Target, DUF2442 domain-containing protein: MSLSIKKVIAKPDHLLVIDFENGEQGTLDMKPYLNFGVFKKLQDQNEFEQVRVAFDTIEWPSGADLDPEFVYNKATRVVQVAT

Starting antibody Fv, with heavy (HC) and light (LC) chains each numbered sequentially: VH: QVQLVQSGAEVKKPGASVKVSCKASGYTFTKRAIHWVRQAPGQGLEWMGYIEPADGSTKYNEKFKGKATMTSDTSASTAYMELSSLRSDDTAVYYCARIDATHPNGAYWGQGTTVTVSS VL: DIVMTQSPSTLSASVGDRVTITCKASQSIYEGLAWYQQKPGKAPKLLISDAGDLLSGVPSRFSGSGSGTEFTLTISSLQPDDFATYFCQQLYDDSATFGQGTKLEIK

This is the structural model for those sequences.
Amino acid sequence: MSLSIKKVIAKPDHLLVIDFENGEQGTLDMKPYLNFGVFKKLQDQNEFEQVRVAFDTIEWPSGADLDPEFVYNKATRVVQVAT
Amino acid sequence: QVQLVQSGAEVKKPGASVKVSCKASGYTFTKRAIHWVRQAPGQGLEWMGYIEPADGSTKYNEKFKGKATMTSDTSASTAYMELSSLRSDDTAVYYCARIDATHPNGAYWGQGTTVTVSS
Amino acid sequence: DIVMTQSPSTLSASVGDRVTITCKASQSIYEGLAWYQQKPGKAPKLLISDAGDLLSGVPSRFSGSGSGTEFTLTISSLQPDDFATYFCQQLYDDSATFGQGTKLEIK
């Protein structure tokens, strides 16, 4: 089973806004993870902003990546006000 | 399937050095760090450091700086750890591991390499 | 460095018992904690990541909880295959510190 990610946008303060293919949108705070291994390079906001969707992951040029299931489970969902 | 296969057991005399290998398969070798972990007989696990195969960068536990040297050969998908100036208290099992905090099923360990240092 | 303290060091239990192992961090590590099982002569096996995320293929009798500085591993009904040594490891920073281990022995 995979939870497909349609779009990812990096925001200030190491936040990610993620659109899932199922129509949900969430925000993932990456700050808890930035002190370990390859994620340390993402403390630099310029490196963090280079995030992109790849096949079954979210990845950065530095080599860091995130599993879609991890992202789906950890992202805080955004409540949309109907327009 | 991810697999890490380590070199065989070594018996060394004090003052010698040893180089342990860790051959990776089942994933793109350069995408993940290789960590090294020591376990002395009857003791717990000690993190020694890691190498990032993509650029060769390393980080060492301060305890093992000057003792351990971590390298990799990306063309062979193999990580190495060399221990220098061996002493009897370097006798341990040494593991390589791929440890990923943000992935399900994200930790894979080699089978361990026993290094015995005896006079 | 972040110090991880496990308790107890040795735990004696019988098949069918509910057992709990505790790990304390010297500072907040959020949910950055993994639990491992190790049998004699074998490499550690990852059971739980991110404090409570059970890995695929690990029996559901294993569970993890906690955040910040205090964490627990629980086995709800002990099976013969569960007698092993258990380690926690913090993955919050690069020191990647292990707890000293808990040996779970048959009573």
């Amino acid at each position: 089973m995979s939870l497909s990610i349609k779009k990812v946008i990096a925001k200030p303060d190491h936040l990610l806004v993620i659109d899932f293919e199922n129509g949900e949108q969430g925000t993932l705070d990456m700050k808890p993870y930035l002190n370990f291994g390859v994620f340390k390079k993402l403390q630099d906001q310029n490196e963090f902003e280079q995030v992109r969707v790849a096949f079954d992951t979210i990845e950065w040029p530095s080599g860091a990546d995130l599993d879609p299931e991890f992202v789906y489970n950890k992202a805080t969902r955004v409540v949309q006000v109907a327009t | 399937q991810v697999q890490l296969v380590q070199s065989g057991a070594e018996v060394k005399k004090p003052g010698a050095s040893v180089k342990v290998s860790c051959k990776a398969s089942g994933y793109t070798f350069t995408k993940r760090a290789i960590h090294w972990v020591r376990q002395a007989p009857g003791q717990g696990l000690e993190w020694m450091g890691y190498i990032e195969p993509a650029d060769g960068s390393t980080k060492y536990n301060e305890k093992f700086k000057g003792k351990a040297t971590m390298t990799s050969d990306t063309s062979a998908s193999t990580a190495y750890m060399e221990l220098s100036s061996l002493r009897s208290d370097d006798t341990a099992v040494y593991y390589c591991a791929r440890i990923d905090a943000t992935h399900p099923n994200g930790a894979y360990w080699g089978q361990g390499t026993t290094v015995t240092v005896s006079s | 460095d972040i110090v991880m303290t496990q308790s107890p060091s040795t735990l004696s239990a019988s098949v069918g018992d509910r057992v709990t192992i505790t790990c304390k961090a010297s500072q907040s590590i959020y949910e950055g904690l993994a639990w491992y099982q190790q049998k004699p002569g074998k490499a550690p096996k990852l059971l739980i990541s991110d404090a409570g995320d059970l890995l695929s293929g690990v029996p559901s009798r294993f569970s993890g909880s906690g955040s910040g500085t205090e964490f627990t591993l629980t086995i709800s009904s002990l099976q013969p295959d569960d007698f092993a040594t258990y380690f926690c490891q913090q993955l919050y920073d690069d020191s990647a510190t292990f707890g000293q281990g808990t040996k779970l022995e048959i009573k």

All structures and outcomes here come from computed predictions, not from measurements of binding.

## Step 1: LC 53 and 94

What happens when LC D53G removes a side chain in CDR-L2 and LC D94E lengthens an acidic one in CDR-L3?

Result: The variant ranks worse, so the start remains the current lead. There, LC Asp53 only grazes target Lys74, but LC Asp94 hydrogen-bonds to the backbone of target Asn35 and Gly37, rests against Phe36 and forms a salt bridge with Lys40. The variant cannot be placed reliably on the target. Glutamate may overreach this loop, though the glycine could also matter.

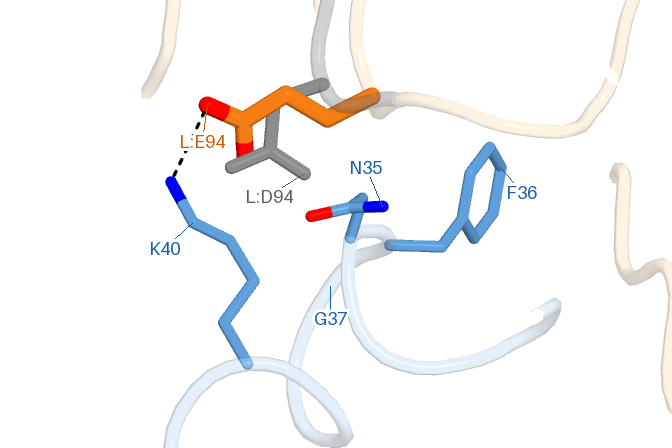
LC D94E with target Asn35, Phe36, Gly37 and Lys40, showing the old side chain in gray, the new in orange and the target's residues in blue. Here and below, any dashes link polar atoms that lie close in one sampled model; some don't hold up in repeat predictions, and the text doesn't count them.

## Step 2: HC 52 and LC 93

Does it matter if HC E52D shortens an acid in CDR-H2 while LC D93S removes a charge in CDR-L3?

Result: The pair is about level by the score and is not kept. HC Glu52 brushes target Gly37 and Val38, whereas aspartate makes no lasting contact. LC Asp93 packs against target Asn35, which serine only skims. LC Asp50 gains a hydrogen bond to target Tyr33, perhaps offsetting these small losses.

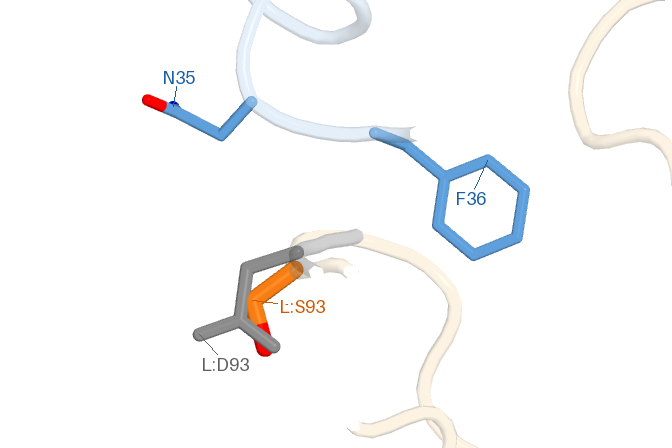
LC D93S beside target Asn35 and Phe36.

## Step 3: LC 92

How does LC Y92S fare, keeping a hydroxyl in CDR-L3 but removing the ring?

Result: This change is expected to hurt, and tyrosine stays. LC Tyr92 both lies against target Asn35 and hydrogen-bonds to it. Serine yields no dependable model of the complex; it is probably too short to do both jobs.

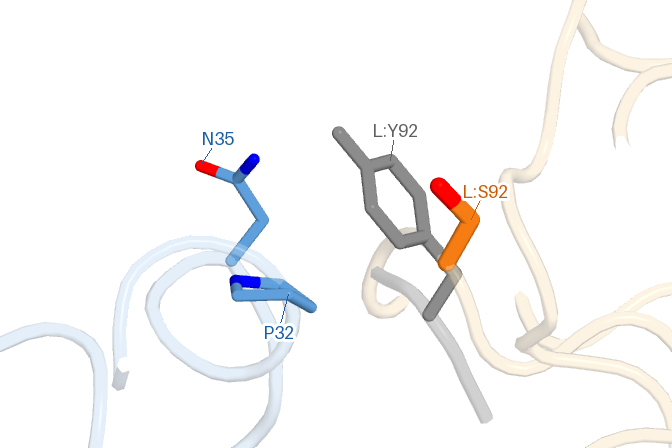
LC Y92S with target Pro32 and Asn35.

## Step 4: HC 99

What does HC I99F do by putting an aromatic ring in CDR-H3?

Result: It ranks better and becomes the current lead. HC Ile99 hardly reaches target Phe36, while phenylalanine packs against it. The larger nonpolar side chain likely closes a gap beside the target's ring.

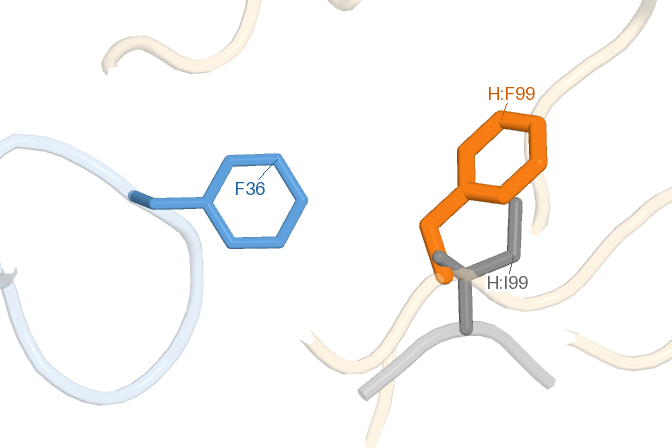
HC I99F next to target Phe36.

## Step 5: HC 101 and LC 94

What if HC A101K adds a positive charge to CDR-H3 and LC D94V takes a negative one from CDR-L3?

Result: The variant is far inferior by the score and is dropped, with no trustworthy placement on the target. HC Ala101 lightly touches target Phe36 and Phe70, an unwelcoming setting for lysine. Valine cannot reproduce the salt bridge from LC Asp94 to target Lys40. Either mismatch could explain the fall.

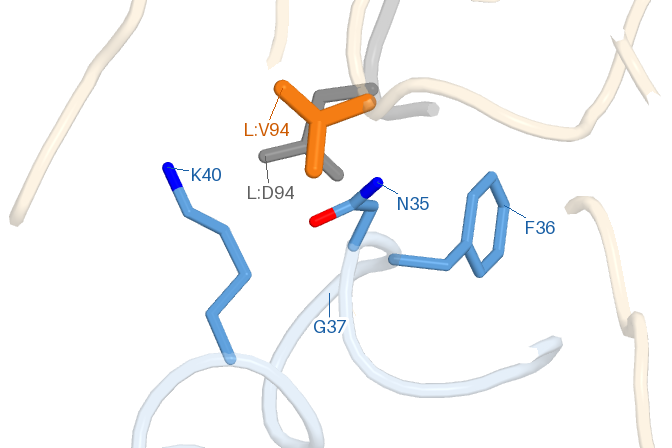
LC D94V with target Asn35, Phe36, Gly37 and Lys40.

## Step 6: HC 31 and 99

How does HC K31S in CDR-H1 combine with HC F99I, a return to isoleucine in CDR-H3?

Result: Together they rank worse, so the current lead holds. HC Lys31 only grazes target Val38, and serine adds faint contacts with Gly63 and Asp65. Isoleucine gives up the packing against target Phe36. Given step 4, that reversal probably accounts for the decline.

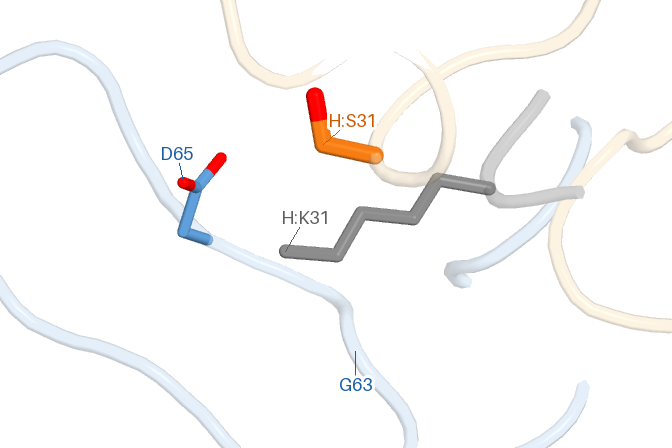
HC K31S near target Gly63 and Asp65.

## Step 7: HC 102 and LC 93

What follows from making CDR-H3 more hydrophobic with HC T102I and CDR-L3 more flexible with LC D93G?

Result: The pair is expected to hurt greatly and is set aside. HC Thr102 nestles among target Tyr33, Phe39, Leu66 and Phe70, while LC Asp93 now only skims target Asn35 and Phe36. The new complex is too uncertain to inspect. Isoleucine may fit the pocket poorly, or glycine may loosen its loop.

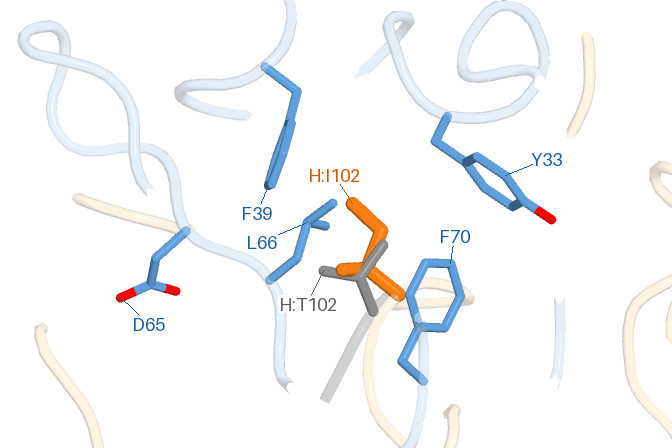
HC T102I among target Tyr33, Phe39, Asp65, Leu66 and Phe70.

## Step 8: HC 104 and LC 91

Where does a design with HC P104G in CDR-H3 and LC L91Y in CDR-L3 rank?

Result: It ranks far worse and is not kept. In the current lead, HC Pro104 rests on target Asp67 and LC Leu91 on target Phe36. No reliable arrangement emerges for the variant. Losing proline's rigidity and crowding Phe36 with tyrosine are both plausible causes.

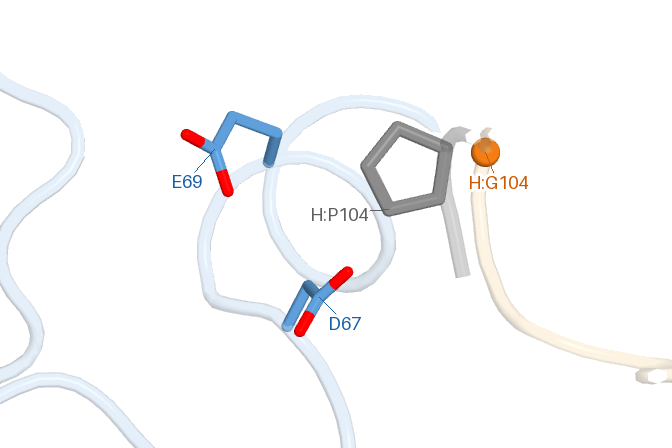
HC P104G beside target Asp67 and Glu69.

## Step 9: HC 32 and LC 92

What is the effect of swapping basic residues in CDR-H1, HC R32K, while adding one to CDR-L3, LC Y92R?

Result: This design is inferior by the score, leaving the current lead in place. HC Lys32 keeps the salt bridge to target Asp65 but lacks arginine's packing against Val38. LC Arg92 trades the hydrogen bond with target Asn35 for bonds to the backbone of Lys31 and Pro32. HC Pro104 gains contact with target Glu69, but LC Asp94 loses its bond to target Gly37 and its packing against Lys40. The losses apparently outweigh the gains.

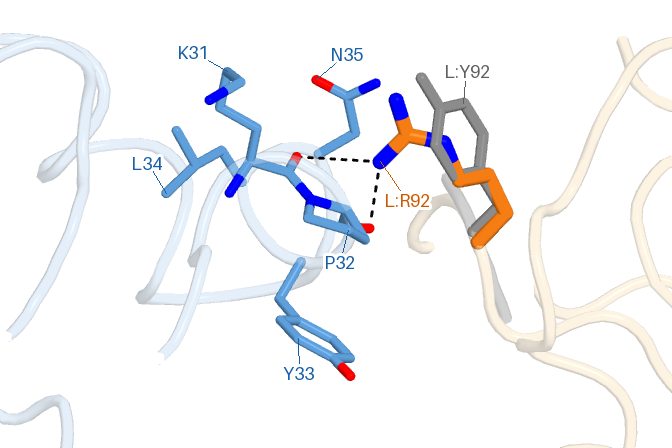
LC Y92R with the target stretch from Lys31 to Asn35.

## Step 10: HC 101 and LC 32

What happens when two small residues grow, through HC A101P in CDR-H3 and LC G32V in CDR-L1?

Result: The variant is far superior by the score, and both changes enter the current lead. HC Pro101 packs against target Phe36, which alanine only brushes. LC Val32 reaches target Pro32 and Tyr33, where glycine has no stable contact. HC His35 also settles against target Phe36. Added nonpolar contact and stiffer loops may both contribute, but the two changes cannot be credited separately.

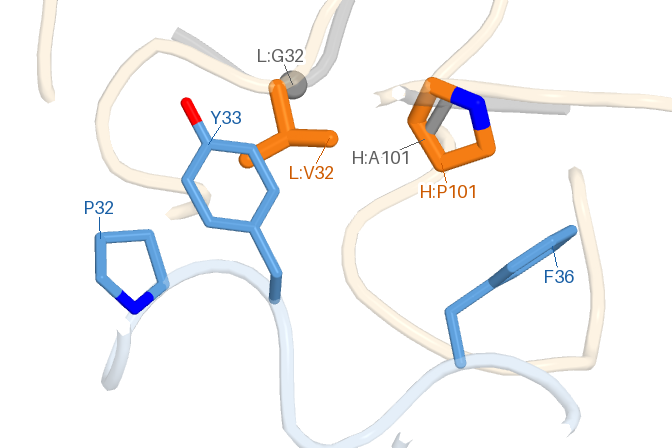
HC A101P and LC G32V with target Pro32, Tyr33 and Phe36.

## Step 11: HC 52 and 102

How do two hydrophobic replacements, HC E52L in CDR-H2 and HC T102F in CDR-H3, compare with the current lead?

Result: They rank far worse and are discarded. HC position 52 merely shifts a glancing contact from target Gly37 to Val38. HC Phe102 retains threonine's pocket neighbours, adding target Phe36 and a backbone hydrogen bond with Asp67. However, HC Phe99 loses its packing against target Phe36, and HC Tyr50 its hydrogen bond to target Lys40. The new ring may make room for itself at their expense.

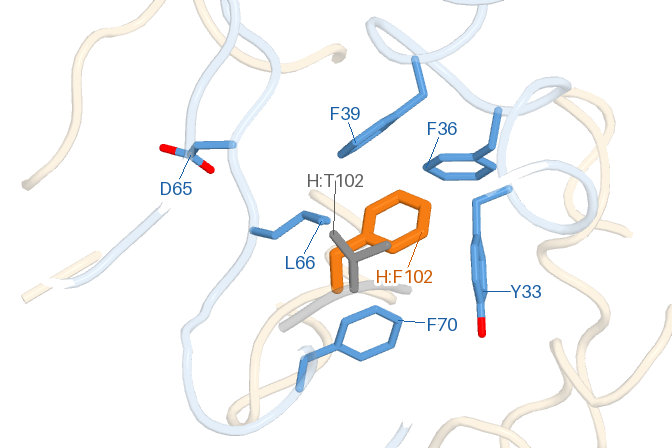
HC T102F among target Tyr33, Phe36, Phe39, Leu66 and Phe70.

## Step 12: LC 52 and 53

What comes of placing two neutral polar residues in CDR-L2, with LC G52S and LC D53Q?

Result: The changes are expected to help, and both join the current lead. LC Gln53 hydrogen-bonds to target Asn73, replacing the salt bridge that aspartate by now makes with Lys74. Neither residue at LC position 52 holds a target contact, and HC Pro104 gains packing against target Glu69. These contacts do not clearly explain why the trade pays.

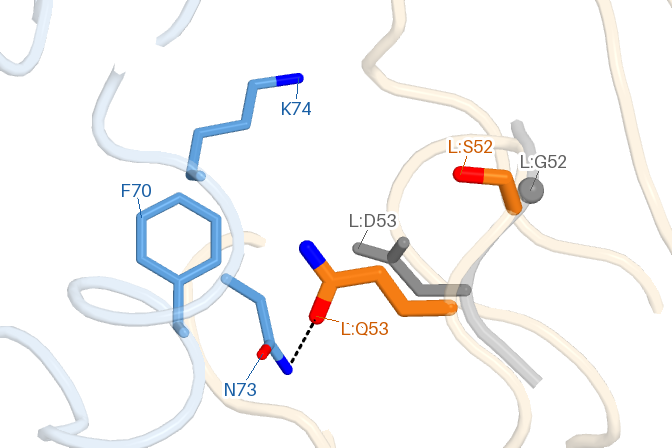
LC D53Q and G52S with target Phe70, Asn73 and Lys74.

## Step 13: HC 102 and LC 94

What if HC T102L and LC D94E lengthen a side chain in each CDR3 loop?

Result: The variant ranks worse and is not adopted. In the current lead, HC Thr102 also hydrogen-bonds to the backbone of target Asp65 and Asp67; leucine keeps the pocket packing but neither bond. LC Glu94 preserves the salt bridge to target Lys40 but loses the backbone pairing with Asn35. The contacts gained in step 12 vanish too. Matching charge and hydrophobicity seems insufficient without the hydrogen-bond geometry.

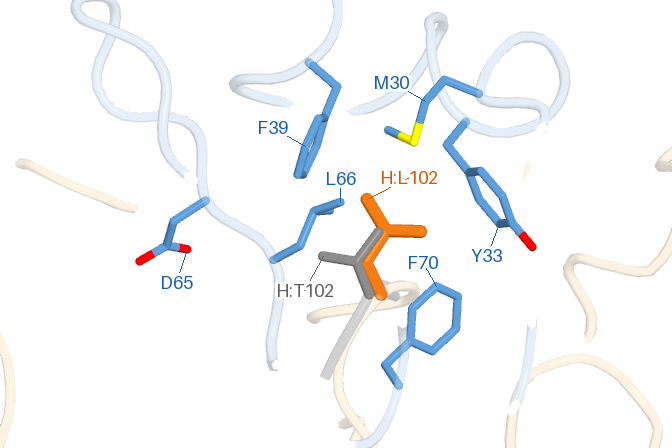
HC T102L among target Met30, Tyr33, Phe39, Asp65, Leu66 and Phe70.

## Step 14: HC 102 and LC 94 again

How do the same sites respond to a polar amide, HC T102N, and a branched hydrocarbon, LC D94I?

Result: By the score this pair is far inferior, and the current lead stands. HC Asn102 loses target Tyr33 and both backbone bonds. LC Ile94 lies against target Phe36 but gives up aspartate's links to Asn35, Gly37 and Lys40. Packing of HC His35 against target Phe36 and HC His103 against target Leu66 also disappears, suggesting a broadly loosened fit.

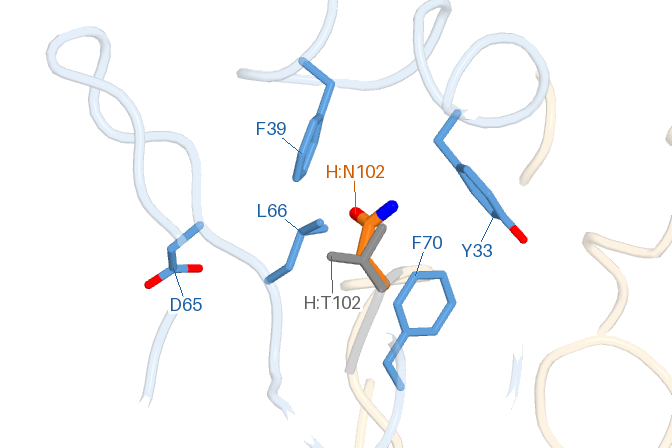
HC T102N with target Tyr33, Phe39, Asp65, Leu66 and Phe70.

## Step 15: HC 50 and 102

What happens if HC Y50E puts an acid in CDR-H2 and HC T102Y puts a phenol in CDR-H3?

Result: The combination is expected to hurt and is left out. HC Tyr50 grazes target Lys40, but glutamate forms no lasting contact despite its complementary charge. HC Tyr102 keeps the pocket contacts without threonine's backbone bonds. A new hydrogen bond from HC His103 to the backbone of target Asp65 apparently does not compensate.

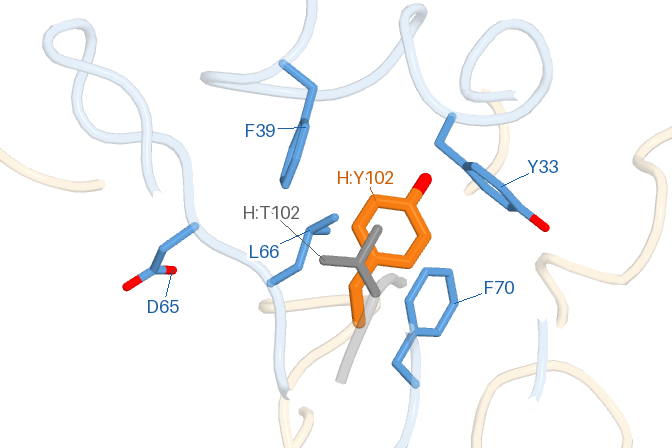
HC T102Y with target Tyr33, Phe39, Asp65, Leu66 and Phe70.

## What the predictions favor

The best design, from step 12, ranks far better than the start and carries HC I99F and A101P with LC G32V, G52S and D53Q: VH: QVQLVQSGAEVKKPGASVKVSCKASGYTFTKRAIHWVRQAPGQGLEWMGYIEPADGSTKYNEKFKGKATMTSDTSASTAYMELSSLRSDDTAVYYCARFDPTHPNGAYWGQGTTVTVSS VL: DIVMTQSPSTLSASVGDRVTITCKASQSIYEVLAWYQQKPGKAPKLLISDASQLLSGVPSRFSGSGSGTEFTLTISSLQPDDFATYFCQQLYDDSATFGQGTKLEIK

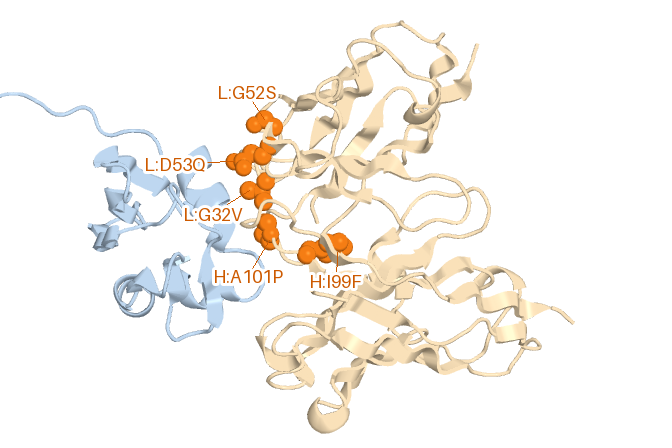
The whole final complex, with the target pale blue, the binder pale orange and side chains that differ from the start as orange spheres.

The predictions favor close nonpolar packing around target Phe36, supplied by HC His35, Phe99 and Pro101 and LC Leu91. Nearby, LC Val32 covers target Pro32 and Tyr33, and LC Tyr92 offers target Asn35 both a ring and a hydrogen bond. In the target's pocket of Tyr33, Phe39, Leu66 and Phe70, they favor compact HC Thr102, which packs while bonding to the target backbone.

Well-placed polar groups complete the modelled interface: LC Asp94 for target Lys40 and the adjoining loop, HC Arg32 and His103 for target Asp65, LC Glu31 and Asp50 for target Lys74, and LC Gln53 for target Asn73.

The predictions argue against shrinking HC Phe99 or LC Tyr92. Every variant replacing HC Thr102 or LC Asp94 also ranks worse, although none tests either change alone. Extra bulk appears useful where it closes a gap, and is best avoided where it costs existing hydrogen bonds or packing.